The site on this target, a conserved domain protein from Bacillota, posed a mixed chemical problem. Its helices set leucines and an isoleucine among charges of both signs, and its loops exposed polar backbone beside further greasy side chains. A binder had to cover the nonpolar parts without stranding the polar ones. All complexes here were modeled, and every binding outcome is a prediction.

The target sequence: MENIIGISEAARLIGIAEQPLRCMLKSNKCTFGVAYKREGSTRHIYRIDKNALDRCLKGEQNLFKN

The starting antibody Fv, numbered sequentially along each chain: VH: EVKLVESGGGLGQPGGSLRLSCATSGFTLNNGRANWARQPPGKALEWLGFIGSELDGLTTEYSASVKGRFTISRDNSQGILYLQMNTLRAEDSATYYCARVDDKGELYWGQGTSVTVSS VL: DVLMTQTPLSLPVSLGDQASISCRFSQSLDSSNGSTLLEWYLQKSGQSPKLLIYKVSNRASGVPDRFSGSGSGTDFTLKISRVEAEDLGVYYCFQRRLPPYTFGGGTKLEIK

The heavy chain's CDR-H1 and CDR-H2 lay against target Leu13, Ile14 and Leu57, while CDR-H3 met Leu63 and Phe64. The light chain reached target Arg55, Glu60 and Asn62.

## Trial 1: heavy 56 and 103

The first trial put serine in place of heavy Asp56, which sat near target Asp54, and alanine in place of heavy Asp103, which lay against Leu63 and Phe64. The variant scored above the start and became the current lead. Ser56 hydrogen-bonded to target Asp54, while Ala103 kept the packing and a backbone bond to Leu63. Relief of charge repulsion and a better nonpolar match could both have helped.

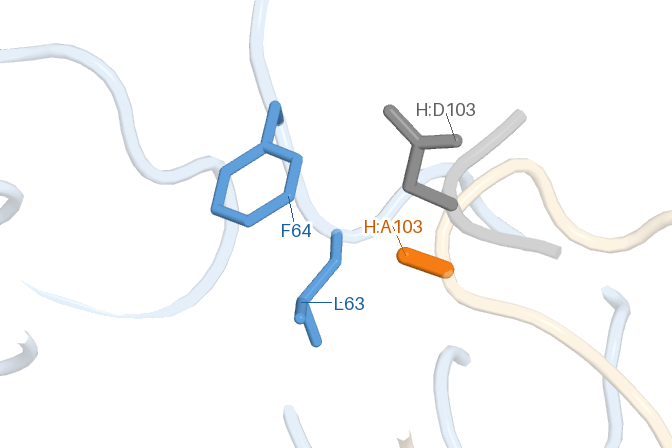
Heavy Asp103 to alanine beside target Leu63 and Phe64, with the old side chain gray, the new orange and target residues blue. These views use one predicted model apiece and draw its polar contacts as dashes; the text goes by what most predictions agree on, which may be fewer bonds.

## Trial 2: heavy 54 and 101, light 37

Glycine went in place of heavy Glu54, the salt-bridge partner of target Arg12. Proline replaced heavy Val101, which touched Lys58 and Gly59, and isoleucine replaced light Leu37, which touched Glu60. This scored far below the current lead, with no reliable binding pose. Losing the salt bridge or constraining CDR-H3 may have been responsible.

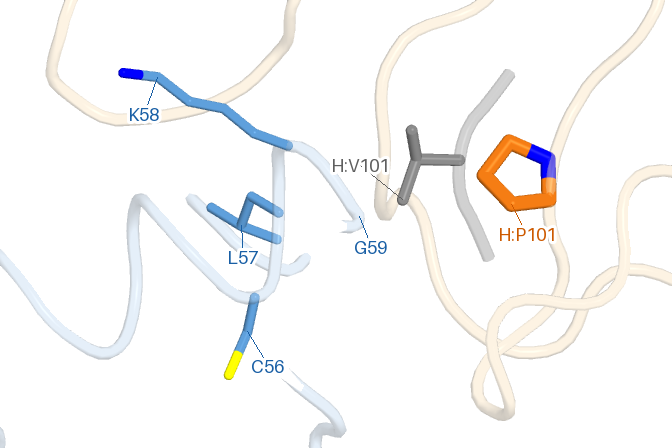
Heavy Val101 to proline, near target Lys58 and Gly59.

## Trial 3: heavy 104, light 37

Arginine took the place of heavy Lys104, which grazed target Asn62, and proline that of light Leu37, against Glu60. Scoring above the current lead, the pair was carried forward. Arg104 settled against target Asn62, whereas Pro37 made no lasting contact. Heavy Asn31 also gained bonds to the target backbone, so the benefit may have been partly indirect.

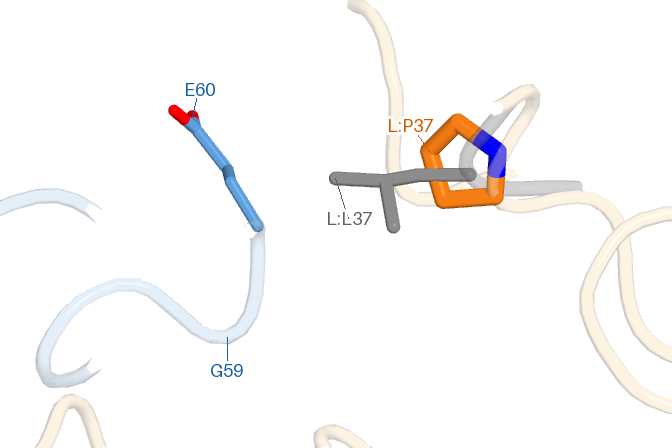
Light Leu37 to proline, near target Gly59 and Glu60.

## Trial 4: heavy 32 and 56

Here serine stood in place of heavy Gly32, which brushed target Leu57, and histidine in place of heavy Ser56, bonded to Asp54. The design scored far below the current lead and could not be placed confidently. Either larger residue might have crowded the target helix.

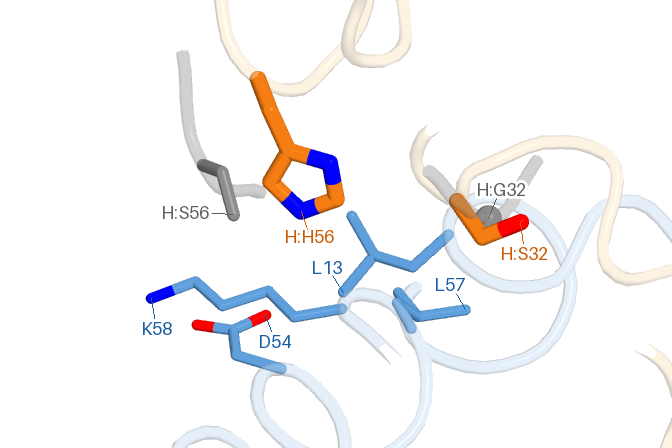
Heavy Gly32 to serine and Ser56 to histidine, near target Asp54 and Leu57.

## Trial 5: heavy 28 and 56

Aspartate replaced heavy Thr28, which rested on target Met24 and Leu63, and glycine replaced heavy Ser56, the partner of Asp54. The result scored far below the current lead, its pose uncertain. Plausible costs were a carboxylate beside nonpolar side chains and the missing serine hydroxyl.

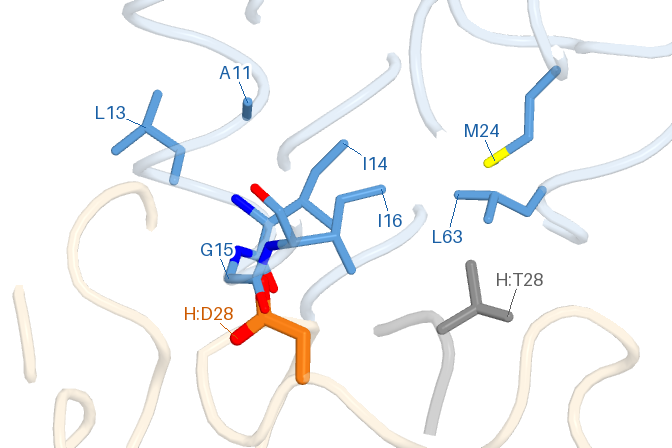
Heavy Thr28 to aspartate near target Met24 and Leu63, with the variant laid onto the earlier pose.

## Trial 6: heavy 31 and 53, light 96

This trial put glutamine in place of heavy Asn31, bonded to the backbone of target Arg12 and Ile14. Glycine replaced heavy Ser53, against Leu57, and lysine replaced light Arg96, which skimmed Lys58 and Gly59. Together they scored far below the current lead, leaving no dependable pose. Glutamine's extra methylene may have carried the amide past its backbone partner.

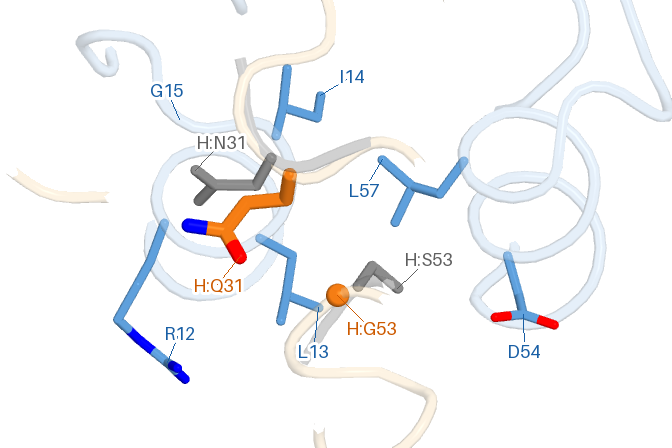
Heavy Asn31 to glutamine and Ser53 to glycine, near target Arg12, Ile14 and Leu57.

## Trial 7: heavy 30, 53 and 54

Histidine went in place of heavy Asn30, bonded to the backbone of target Ile14 and Gly15. Aspartates replaced heavy Ser53, on Leu57, and heavy Glu54, paired with Arg12. The variant scored far below the current lead and lacked a trustworthy pose. Heavy Asp53 would have brought charge near target Asp54, and the shorter heavy Asp54 might not have reached the arginine.

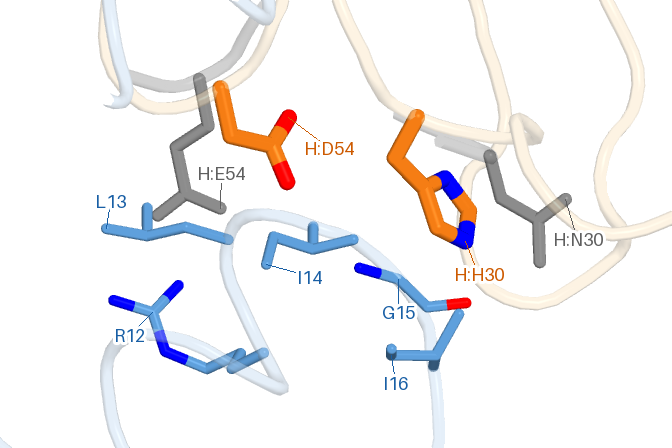
Heavy Asn30 to histidine and Glu54 to aspartate near target Arg12, Ile14 and Gly15, overlaid on the earlier pose.

## Trial 8: heavy 30, 56 and 104

The changes were tryptophan in place of heavy Asn30, beside target Ile14 and Gly15; histidine for heavy Ser56, bonded to Asp54; and glutamine for heavy Arg104, against Asn62. They scored far below the current lead, and no convincing pose emerged. Histidine at 56 had now accompanied two such results, though never alone.

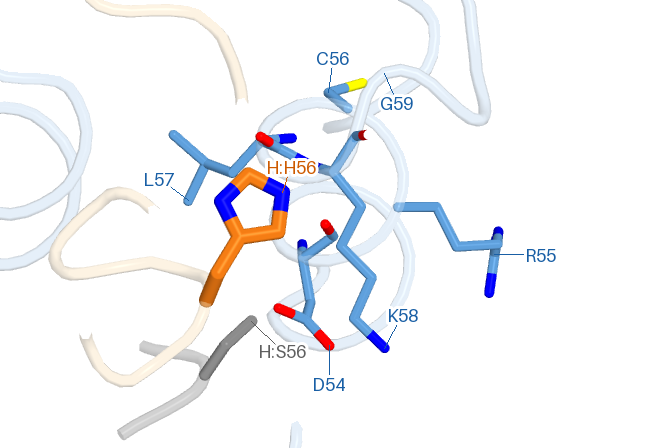
Heavy Ser56 to histidine near target Asp54, overlaid on the earlier pose.

## Trial 9: heavy 53, 55 and 104

Leucine replaced heavy Ser53, on target Leu57, and asparagine replaced heavy Arg104, on Asn62. Aspartate went in place of heavy Leu55, which nestled among target Leu13, Lys50, Leu53, Asp54 and Leu57. This combination scored far below the current lead, without a credible pose. Burying a carboxylate among leucines and beside another acid was a likely penalty.

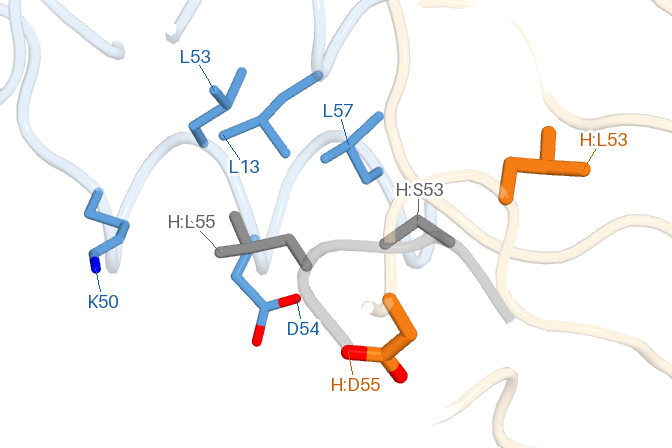
Heavy Leu55 to aspartate and Ser53 to leucine near target Leu13, Leu53, Asp54 and Leu57, overlaid on the earlier pose.

## Trial 10: heavy 33 and 102, light 37

Tyrosine went in place of heavy Arg33, which bonded to the backbone of target Leu57 but lay against the like-charged Lys58. Asparagine replaced heavy Asp102 and leucine replaced light Pro37, neither previously in steady contact. The design scored above the current lead and succeeded it.

Tyr33 kept the backbone bond, covered target Asp54, Leu57 and Lys58, and hydrogen-bonded to Asp54. Light Leu37 met Lys58 and Glu60, while heavy Asn102 stayed clear. Trading repulsion for a ring that could both pack and bond probably helped, although the change was not isolated.

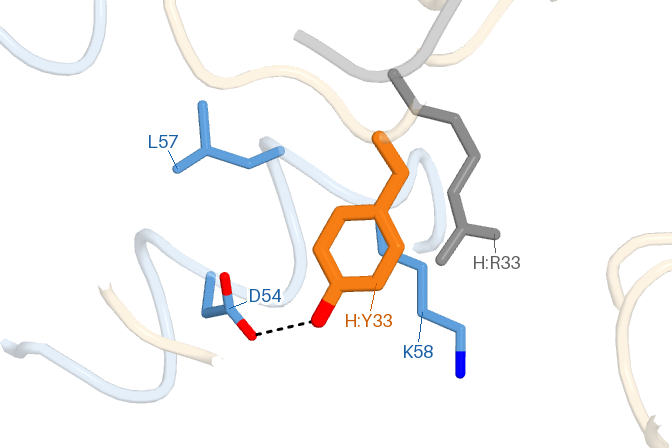
Heavy Arg33 to tyrosine, beside target Asp54, Leu57 and Lys58.

## Trial 11: heavy 31 and 53

Tryptophan took the place of heavy Asn31, then against target Leu13 and Leu57, and threonine that of heavy Ser53, which touched Leu57 and bonded to Asp54. The pair scored far below the current lead. Trp31 lay instead on target Ile16, Met24 and Leu63, and Thr53 lost the hydrogen bond. The Arg12 salt bridge and Leu63 backbone bond also vanished, suggesting that the binder had shifted to accommodate the bulk.

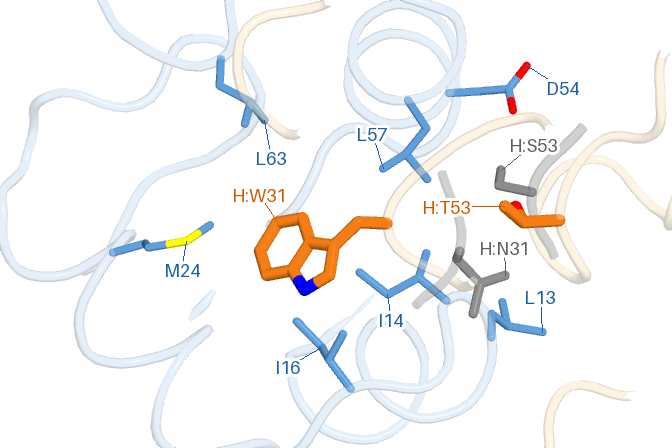
Heavy Asn31 to tryptophan and Ser53 to threonine near target Ile16, Met24, Leu57 and Leu63, with the old binder laid onto the new pose.

## Trial 12: heavy 55, light 96

Isoleucine replaced heavy Leu55, among target Leu13, Lys50, Leu53 and Asp54, and glutamine replaced light Arg96, bonded to the Lys58 backbone. The variant scored about level with the current lead, which was retained. Ile55 touched the same residues, as might be expected of an isomer. Gln96 lost contact, so that backbone bond appeared dispensable here.

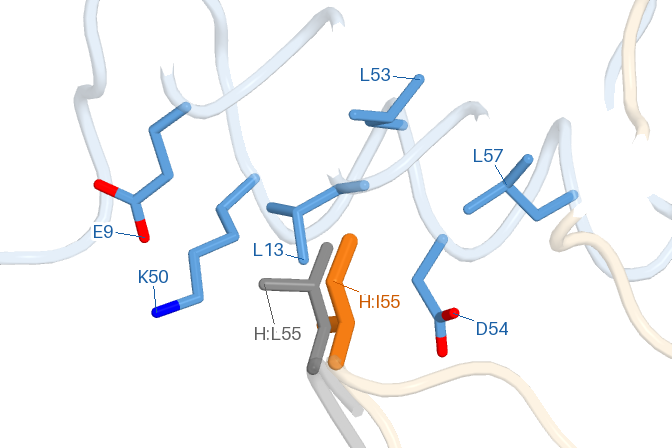
Heavy Leu55 to isoleucine, among target Leu13, Lys50, Leu53 and Asp54.

## Trial 13: heavy 27 and 55, light 37

Tyrosine went in place of heavy Phe27, on target Ile16; phenylalanine in place of heavy Leu55, in the Leu13 and Leu53 pocket; and arginine in place of light Leu37, on Lys58 and Glu60. These scored far below the current lead. Phe55 additionally reached target Ile5 and Leu57, and Arg37 formed a salt bridge with Glu60. However, Tyr27 left Ile16, and CDR-L1 lost backbone bonds, perhaps outweighing those gains.

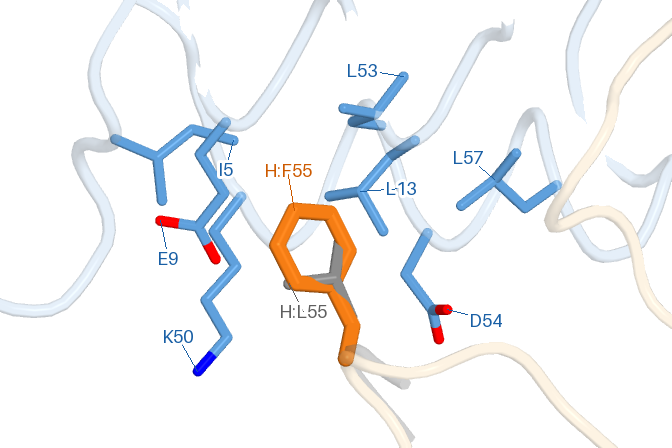
Heavy Leu55 to phenylalanine, among target Ile5, Leu13, Leu53 and Leu57.

## Trial 14: heavy 28, light 30 and 55

Isoleucine replaced heavy Thr28, which just reached target Ile14, and leucine replaced light Asp30, which had no steady contact. Arginine went in place of light Lys55, bonded to target Asn62. The outcome scored above the current lead, and all three were kept.

Light Arg55 retained the Asn62 bond, added one to the Gly59 backbone, and lay along Glu60 and Gln61. The other two stayed peripheral, making the guanidinium's reach and additional donors the likeliest, though unproven, explanation.

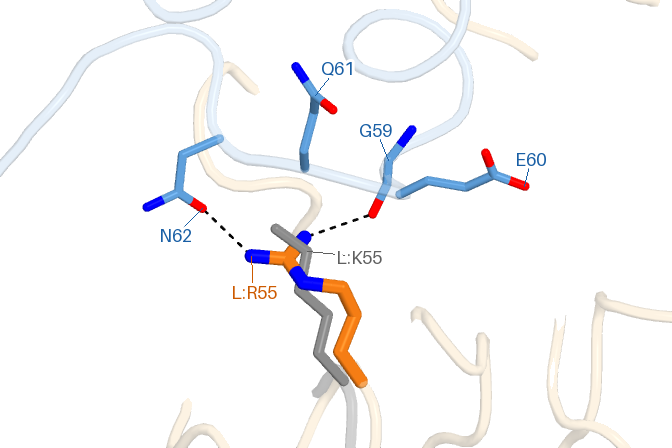
Light Lys55 to arginine, along target Gly59, Glu60, Gln61 and Asn62.

## Trial 15: heavy 29, light 33

Tryptophan stood in place of heavy Leu29, on target Leu57, and aspartate in place of light Asn33, which touched Arg55 and bonded to Glu60. This scored below the current lead. Trp29 spread onto target Ile14 and Leu63, but neighboring contacts with Ile16 and Phe64 disappeared. Asp33 brought its charge close to target Glu60, so both crowding and repulsion were possible.

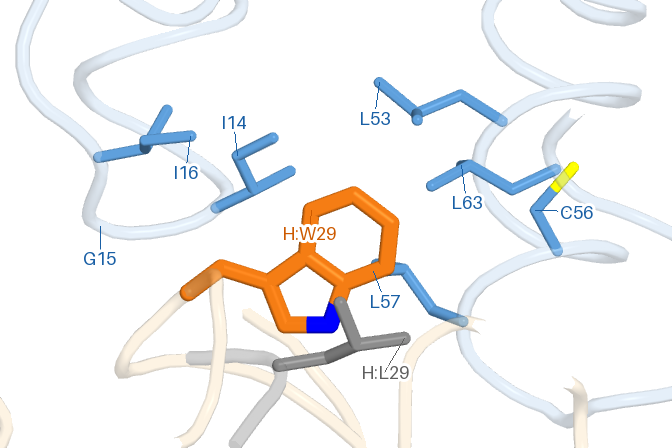
Heavy Leu29 to tryptophan, among target Ile14, Leu57 and Leu63.

## Trial 16: heavy 55 and 105, light 55

Asparagine went in place of heavy Leu55, in the leucine pocket, and serine in place of heavy Gly105, which grazed target Gly59. Tyrosine replaced light Arg55, which spanned target Gly59 to Asn62. The design scored far below the current lead. Ser105 and Tyr55 both hydrogen-bonded to that loop, but Asn55, despite bonding to the Lys50 backbone, no longer touched Leu53 or Asp54. New polar bonds apparently could not offset the lost packing.

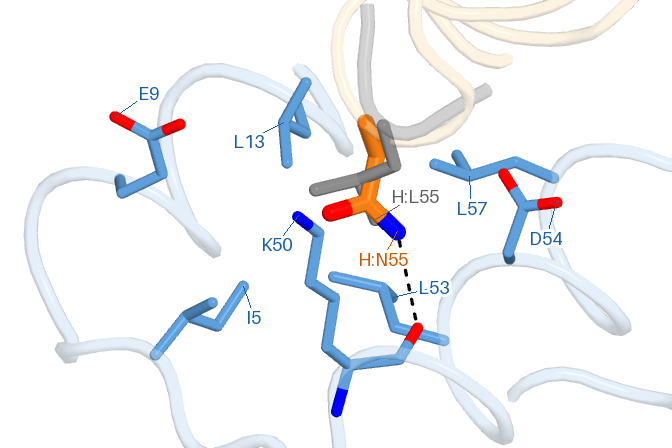
Heavy Leu55 to asparagine, near target Leu13, Lys50 and Leu53.

## The resulting design

The best design came from trial 14 and scored far above the start, with a confidently predicted interface. It carried heavy Ile28, Tyr33, Ser56, Asn102, Ala103 and Arg104, with light Leu30 and Arg55.

Its sequence: VH: EVKLVESGGGLGQPGGSLRLSCATSGFILNNGYANWARQPPGKALEWLGFIGSELSGLTTEYSASVKGRFTISRDNSQGILYLQMNTLRAEDSATYYCARVNARGELYWGQGTSVTVSS VL: DVLMTQTPLSLPVSLGDQASISCRFSQSLLSSNGSTLLEWYLQKSGQSPKLLIYRVSNRASGVPDRFSGSGSGTDFTLKISRVEAEDLGVYYCFQRRLPPYTFGGGTKLEIK

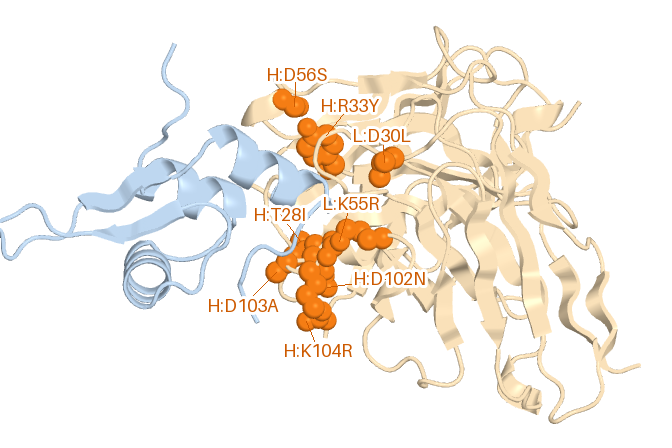
The whole final complex, target pale blue and binder pale orange, with side chains differing from the start as orange spheres.

## What the target wants

The predictions favored a medium aliphatic side chain, leucine or isoleucine, at heavy 55, between target Leu13 and Leu53, with heavy Phe27 and Leu29 covering Ile16 and Leu57. Around target Asp54 and Lys58 they favored neutral hydroxyls: tyrosine at heavy 33 and serines at 53 and 56. Heavy Asn30 and Asn31 held the target backbone at Ile14 and Leu13, and heavy Glu54 paired with Arg12. The target's C-terminal loop suited alanine at heavy 103, against Leu63 and Phe64, and arginine at light 55.

They disfavored acids near target Asp54 or Glu60, polar residues in the leucine pocket, and tryptophan at heavy 29 to 31. Because changes came in groups, these preferences remain inferences, but extra contacts tended to score poorly when established ones were lost along the way.